# Designing a minibinder against a LigA subunit domain protein

The target was the extradiol ring-cleavage dioxygenase LigAB LigA subunit domain-containing protein from Entotheonella.

Target sequence: MKETTPNALTEADILDHVISPHRPGLPPEFARNILDLRFDQTALKRMNDLAEKNRADTLSASERAEMEKYMRVGQFLNLLQAKARVSLHEPSAPL

Starting minibinder: SLKEQLKVLKEYKPIFIKYIKGEGVSLKELIEKSKKSEYGRAFLIVLVSGFEFGLSKEDLIEVFTKLFEKLAKQLEEKIKKEN

This is the structural model for those sequences.
């Protein structure tokens, strides 16, 4: 069971106003831009530094929270890119 | 046109960020302003996806800020190539 916040949208409210019978997904140009999203070089370097500290067992509590934030945002980015591929009718990249 | 798309993008950024922050943009106002444009509807889809995924308000602000910056840079680069 999902919990809604006092100021958050419900999925039903948003869907009533966003998705129409004729336009169920992301516009193609928007979807292409989503597929090009990447962490920038500064973020990638920081992610690598945190990963090295994790292997060395030297992460602070705040650094662990930071690493977990990068992982969470990355997983969400993967979800958005999957939605973009569906909107463009692209198959998954071959292995 | 690319210049019109960039103008629309710049108009949506403050509206979405203010809504996420709870700073004077109601849900009804957000939907009414956003449903008229493909970009507006696309940003609403991203917003719903973020809430369903369980992103915090702070994470969602960061995602939207980066998305707006990326899209704006791409449009600006395309406009430069046309000139």
């Amino acid at each position: 069971m999902k919990e809604t916040t006092p100021n958050a949208l419900t999925e039903a409210d948003i869907l009533d106003h966003v998705i129409s019978p004729h336009r169920p997904g992301l516009p193609p140009e928007f979807a292409r831009n989503i597929l090009d999203l990447r962490f920038d070089q500064t973020a990638l370097k920081r992610m690598n530094d945190l990963a090295e500290k994790n292997r060395a067992d030297t992460l602070s509590a705040s650094e662990r929270a930071e690493m977990e934030k990068y992982m969470r945002v990355g997983q969400f980015l993967n979800l958005l890119q999957a939605k973009a591929r569906v909107s463009l009718h692209e198959p998954s990249a071959p292995l | 046109s690319l210049k019109e798309q960039l103008k629309v993008l710049k108009e949506y950024k403050p509206i979405f960020i203010k809504y996420i922050k709870g700073e004077g943009v109601s849900l009804k106002e957000l939907i009414e302003k956003s449903k008229k444009s493909e970009y507006g509807r696309a940003f609403l889809i991203v917003l719903v996806s973020g809430f369903e995924f369980g992103l915090s308000k702070e994470d969602l602000i960061e995602v939207f800020t980066k998305l707006f910056e990326k899209l704006a840079k791409q449009l600006e680069e395309k406009i430069k190539k046309e000139n």

Every structure and every effect on binding described here was computed rather than measured.

## The surface around target Phe30

The first design, Leu67Lys + Lys78Met, ranked worse than the starting binder. Both swaps lay in the binder's helix 4, where Leu67 had packed against target Phe30 and Ile34, and Lys78 had formed a salt bridge with target Glu29. The variant could not be placed reliably. A charge on a nonpolar patch and a lost ion pair could each have contributed.

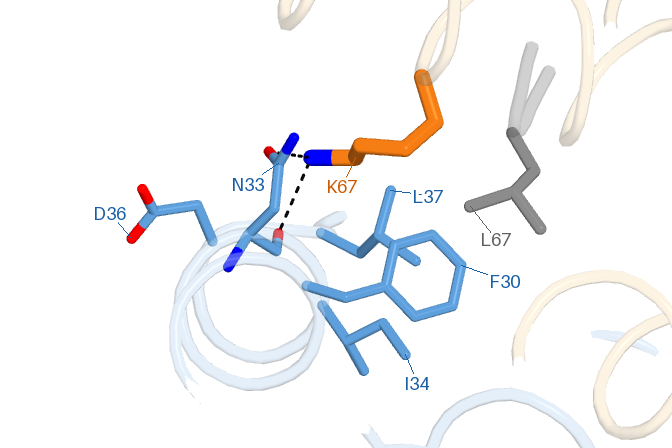
Leu67Lys near target Phe30 and Ile34, with the old side chain in gray, the new one in orange and target residues in blue. Only one of the repeated predictions is pictured each time, with dashes for its possible hydrogen bonds; some don't hold up in repeat predictions, and the text doesn't count them.

Leu55Met + Leu67His was predicted to bind far more weakly. Binder Leu55, in the loop between helices 3 and 4, had rested on target Phe76. No dependable complex emerged, but methionine stays hydrophobic, so the more polar histidine facing target Phe30 and Ile34 was the likelier suspect.

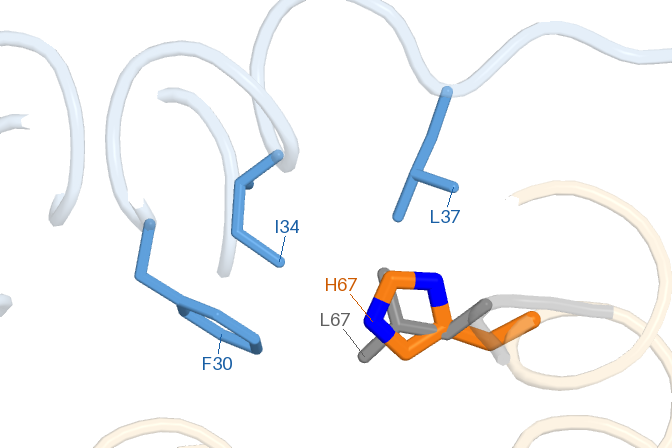
Leu67His beside target Phe30, Ile34 and Leu37.

Ala42Phe was inferior by the score. The binder's alanine, in helix 3, had fitted against target Pro27 and Phe30. The new binding mode was uncertain, though a phenyl ring probably needed more room than a methyl group's pocket could offer.

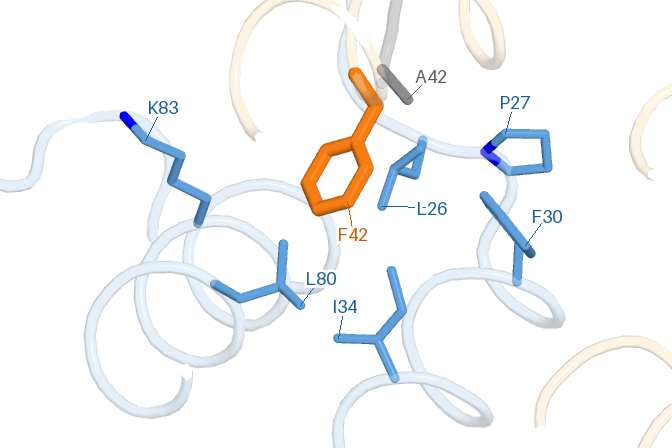
Ala42Phe among target Leu26, Pro27 and Phe30.

Tyr39Met + Val46Glu was expected to reduce affinity. In helix 3, binder Tyr39 had lain against target Phe30, and Val46 against Phe30 and Leu80. The model settled on no clear arrangement. Burying a carboxylate among those side chains would be costly, although losing the tyrosine ring may also have mattered.

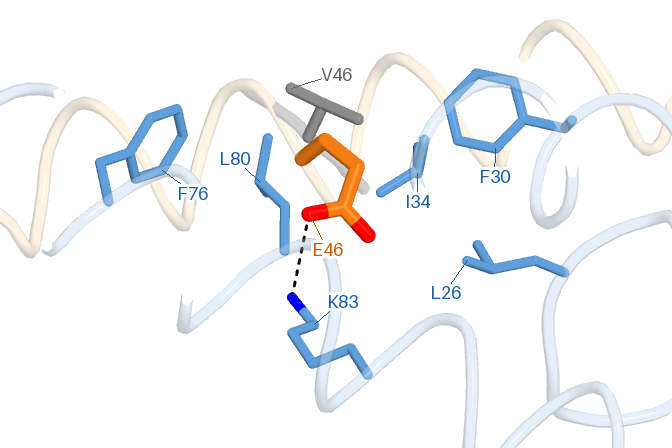
Val46Glu facing target Phe30, Phe76 and Leu80.

## The periphery and the Phe76 patch

With Tyr19Leu, predicted binding was weaker. This tyrosine in binder helix 1 had only grazed target Ala8, and the variant's position was unresolved. So slight a contact did not explain the result.

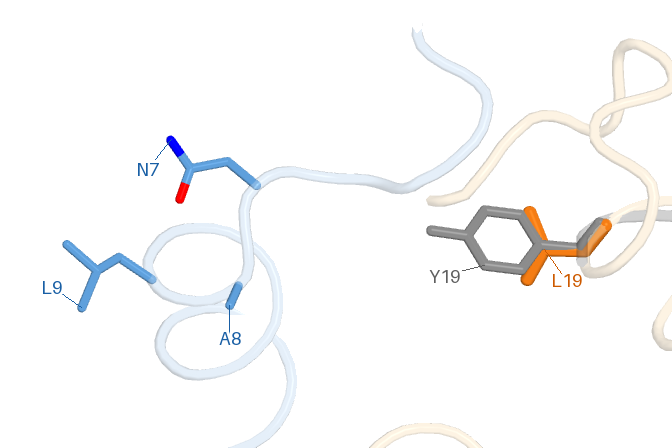
Tyr19Leu near target Asn7, Ala8 and Leu9.

Val63Thr also ranked worse. Binder Val63, in helix 4, had packed on target Phe76. Threonine keeps valine's shape but trades a methyl for a hydroxyl, so the site appeared to prefer a nonpolar group, though no trustworthy model of the variant was available to confirm it.

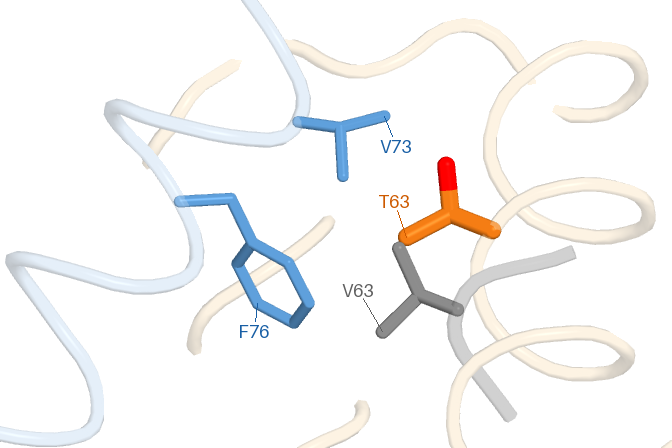
Val63Thr beside target Val73 and Phe76.

The Glu38Met design was predicted to bind more weakly. The glutamate, in binder helix 3, had merely brushed target Pro27. With the methionine variant's placement in doubt, the contacts offered no clear explanation.

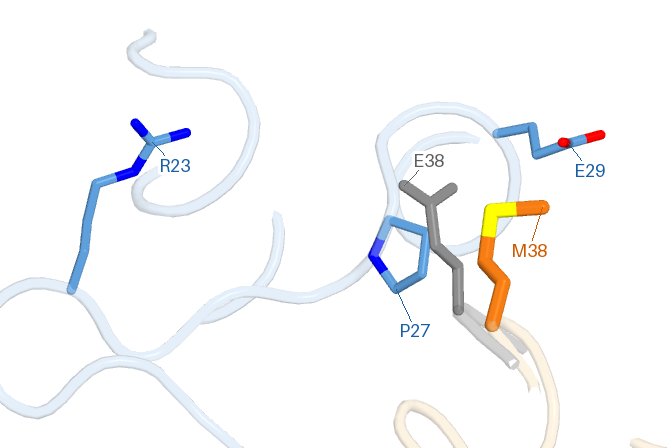
Glu38Met near target Arg23, Pro27 and Glu29.

Glu38Ile + Leu55Trp proved inferior by the score. It put another hydrophobic residue near target Pro27 and a bulky indole where binder Leu55 had met target Phe76. Crowding at the loop was plausible, but the complex was poorly defined and the swaps could not be separated.

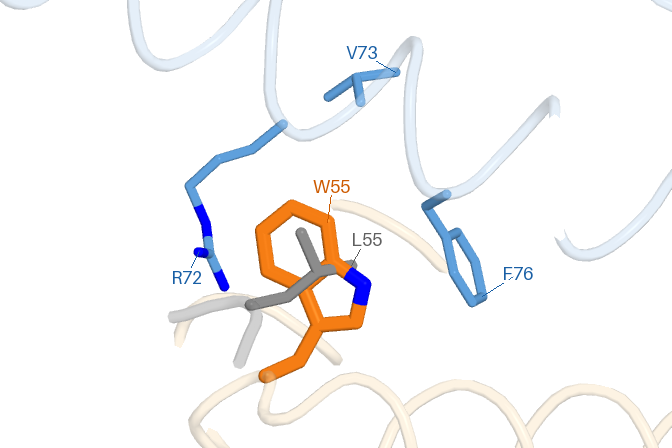
Leu55Trp beside target Arg72, Val73 and Phe76.

## Binder helix 3 and the adjoining loop

Arg41Ile left predicted binding about unchanged. The binder's arginine had sat near the like charge of target Arg23, whereas isoleucine packed on target His22. Binder Val46 also reached target Phe76, but the salt bridges from binder Asp59 to target Lys69 and from binder Lys78 to target Glu29 disappeared. Gains and losses may have cancelled, and the starting binder remained the working design.

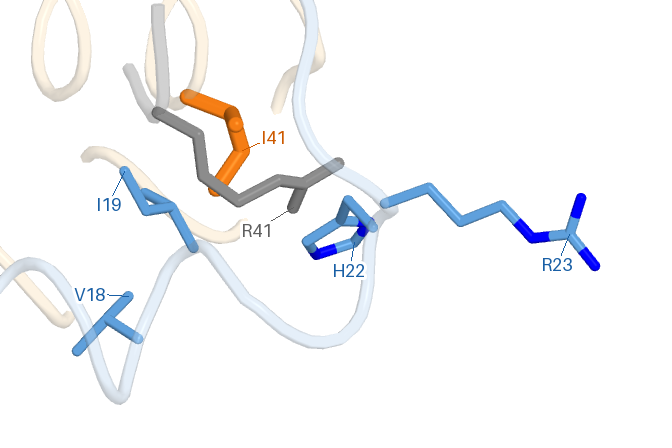
Arg41Ile near target His22 and Arg23.

Ile45Thr + Gly50Asp was predicted to bind more tightly and became the working design. In helix 3, threonine preserved the isoleucine's contact with target Leu26, while aspartate packed on target Phe76, which glycine had scarcely reached. Binder Leu60 also came onto Phe76, and Leu67 onto target Asn33. Fuller coverage of the aromatic ring may have helped, but neither swap was tested alone.

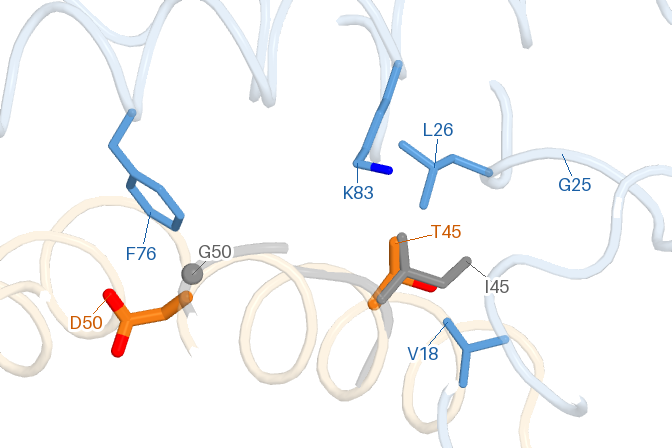
Ile45Thr + Gly50Asp with target Val18, Leu26, Phe76 and Lys83.

Against this new working design, Leu55Trp + Leu71Asn ranked far worse. Binder Leu55 had been nestled among target Arg72, Val73 and Phe76, while Leu71 in helix 4 had covered target Phe30 and Asn33. No convincing complex was found. Tryptophan at 55 had now featured in two poorer designs, suggesting limited room, although the short, polar asparagine may have shared the blame.

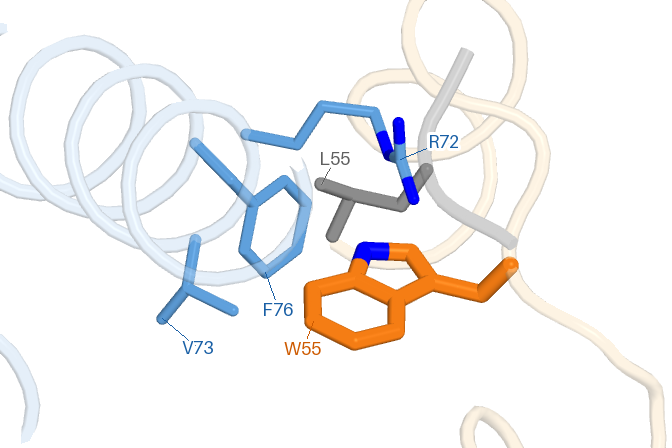
Leu55Trp facing target Arg72, Val73 and Phe76.

For Ala42Val + Asp59Leu, predicted binding was much weaker. Binder Asp59, in helix 4, had touched target Val73 and formed a salt bridge with Lys69, which leucine cannot do. Valine meanwhile added branching at the apparently tight site against target Pro27 and Phe30. Either could account for the result, and the variant's orientation remained uncertain.

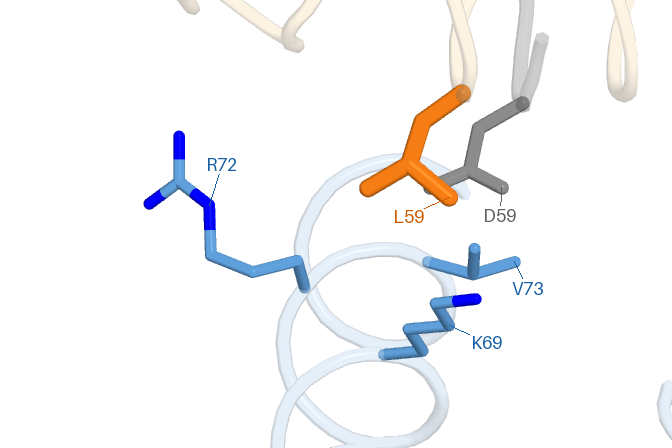
Asp59Leu near target Lys69, Arg72 and Val73.

Thr45Gln + Val63Ser was expected to reduce affinity sharply. Binder Thr45 had packed on target Leu26, while Val63 by then only skimmed target Phe76 and Leu80. There was no reliable model of the new contacts. Glutamine may have fitted Leu26 less well than the compact threonine or isoleucine, and serine, like threonine earlier, made position 63 polar.

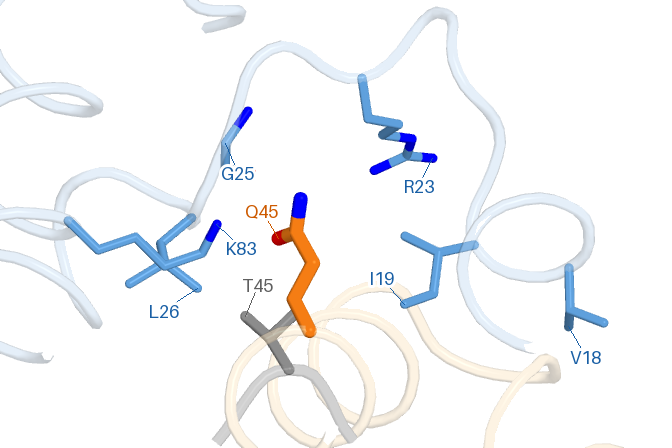
Thr45Gln among target Val18, Ile19 and Leu26.

Phe53Gln was superior by the score and was carried forward. The phenylalanine, at the end of binder helix 3, had contacted target Arg72, Gln75 and Phe76, and glutamine kept the latter two. Binder Ser49 gained packing on target Leu79 and a hydrogen bond to Lys83, and binder Lys70 reached target Asn33. Binder Leu55 lost target Arg72, and Asp59 lost its packing on target Lys69 and Val73. A slimmer, polar side chain perhaps suited this partly polar edge and let the helix settle differently.

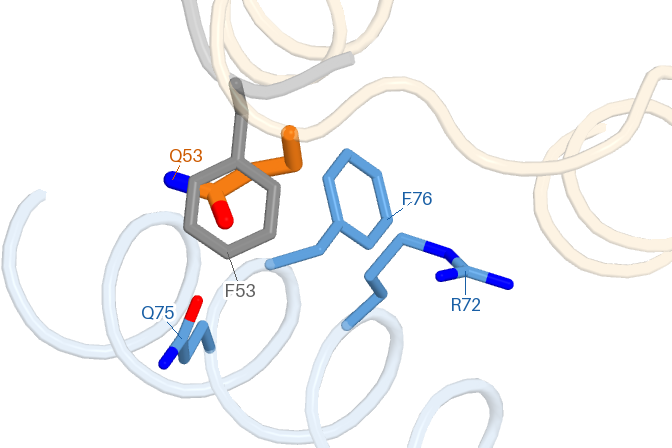
Phe53Gln beside target Arg72, Gln75 and Phe76.

## Helix 4 and the charged edges

Glu52Asp + Leu71Arg ranked about level with the working design and was not kept. Neither acid at binder position 52 made a lasting target contact. At 71, leucine's packing on target Phe30 gave way to a salt bridge between arginine and target Glu29, apparently an even trade. Elsewhere, binder Leu55 and Asp59 regained target Arg72 and Val73, respectively, while binder Ser49 and Gln74 lost their packing on target Leu79 and Glu29.

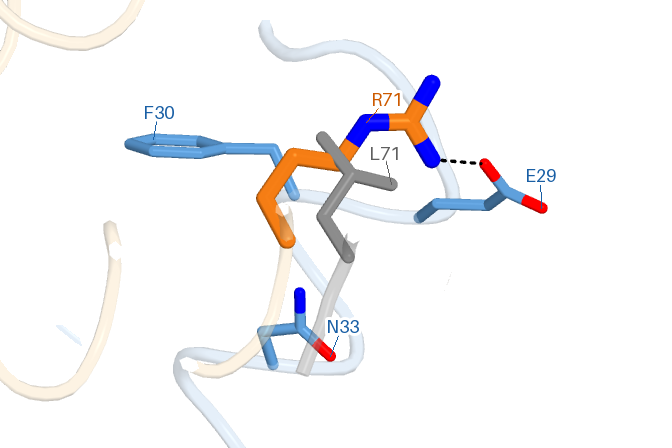
Leu71Arg near target Glu29, Phe30 and Asn33.

Lys66Arg + Leu67His was predicted to bind far more weakly. Binder Lys66 had lain along target Leu37, and Leu67 against Asn33, Ile34 and Leu37. The variant could not be docked with confidence. Since arginine preserves the charge and every design replacing Leu67 had fared poorly, suspicion fell on the histidine, though it was never tested singly.

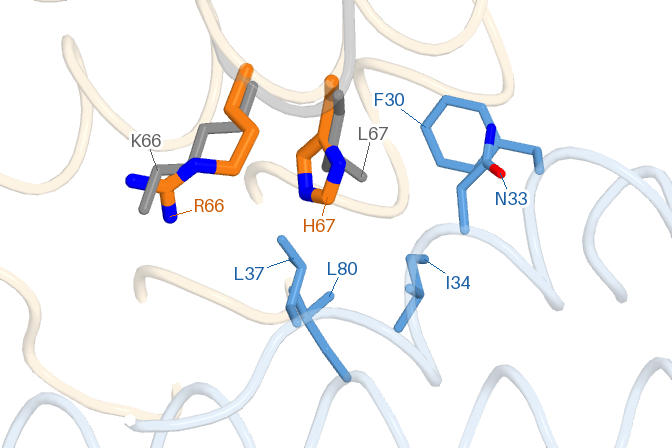
Lys66Arg + Leu67His, overlaid on the earlier design's pose, with target Phe30, Asn33, Ile34 and Leu37.

Ile31Glu + Asp59Asn was far inferior by the score. Binder Ile31, in helix 2, had made no consistent target contact, whereas Asp59 had paired with target Lys69. No well-defined complex resulted. Asparagine keeps the size but removes the charge, hinting that the ion pair mattered, although glutamate at 31 might also have disturbed the binder's own fold.

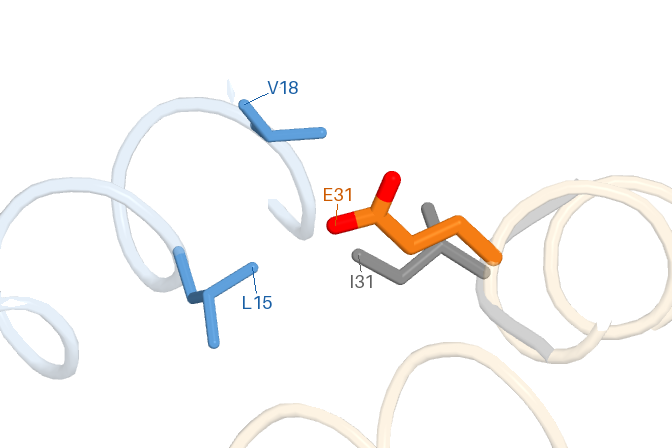
Ile31Glu, overlaid on the earlier design's pose, with target Leu15 and Val18.

Glu38Lys + Ser56Asp was expected to enhance affinity and became the working design. Lysine packed on target Pro27, as glutamate had in the preceding working design. In the binder's loop, Ser56 had lacked a regular partner, but aspartate formed a salt bridge with target Arg72. Binder Tyr39 gained packing and a hydrogen bond with target Glu29, while binder Gln74 and Lys78 lost their contacts with it, and binder Asp59 returned to target Val73. Better charge matching at both edges was a reasonable reading, with the credit undivided between the swaps.

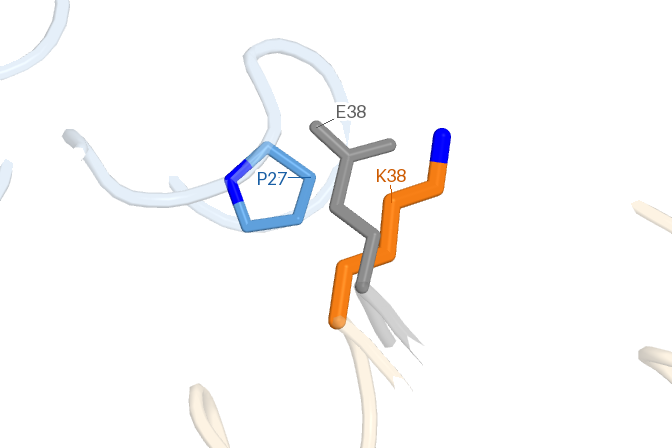
Glu38Lys beside target Pro27.

Ser49Asp ranked worse and was set aside. The serine, in binder helix 3, had packed on target Phe76 and Leu79 and hydrogen-bonded to Lys83. Aspartate kept that packing and formed a salt bridge with Lys83. Binder Val46 gained target Phe76, but binder Leu60 lost it, and Gln53 lost target Gln75. The ion pair may not have repaid the cost of stripping water from a carboxylate beside nonpolar residues.

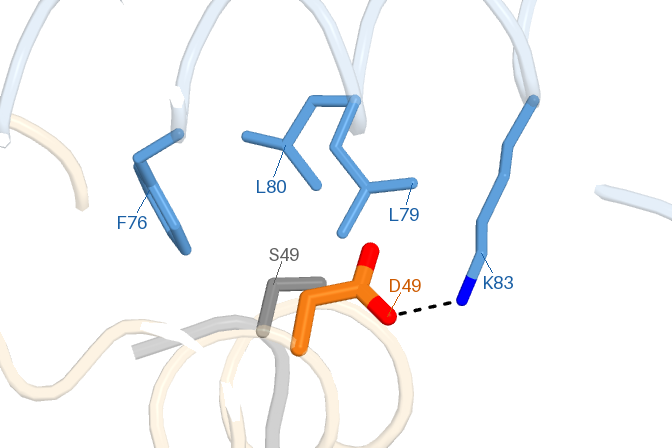
Ser49Asp among target Phe76, Leu79, Leu80 and Lys83.

## The interface as a whole

The best design carried Glu38Lys + Ile45Thr + Gly50Asp + Phe53Gln + Ser56Asp. It ranked far better than the starting binder, and its interface was predicted with confidence.

Final sequence: SLKEQLKVLKEYKPIFIKYIKGEGVSLKELIEKSKKSKYGRAFLTVLVSDFEQGLDKEDLIEVFTKLFEKLAKQLEEKIKKEN

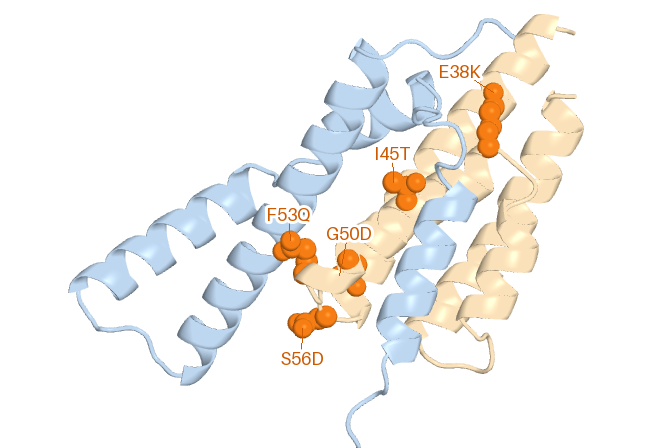
The whole final complex, with the target in pale blue, the binder in pale orange and side chains that differ from the start as orange spheres.

The predictions favored close-fitting nonpolar residues over the target's hydrophobic surface. Binder Ala42, Phe43 and Val46 covered target Phe30, and Leu67 lay against target Ile34 and Leu37. Binder Leu55, Leu60 and Val63 gathered around target Phe76, joined by Ser49, Asp50 and Gln53. Designs with larger residues at 42, tryptophan at 55, or polar or charged residues at 46, 63 or 67 all ranked worse, although only Ala42Phe and Val63Thr were isolated among these swaps.

Around that core, the predictions favored polar residues matched to their neighbors. Acids at binder positions 56 and 59 met target Arg72 and Lys69, and binder Tyr39 hydrogen-bonded to target Glu29. Lysine at 38 and threonine at 45 were accommodated against target Pro27 and Leu26, and glutamine was preferred to phenylalanine at 53. An extra salt bridge did not guarantee a gain: at binder position 49, the predictions favored a small, neutral serine over an aspartate, even with target Lys83 within reach.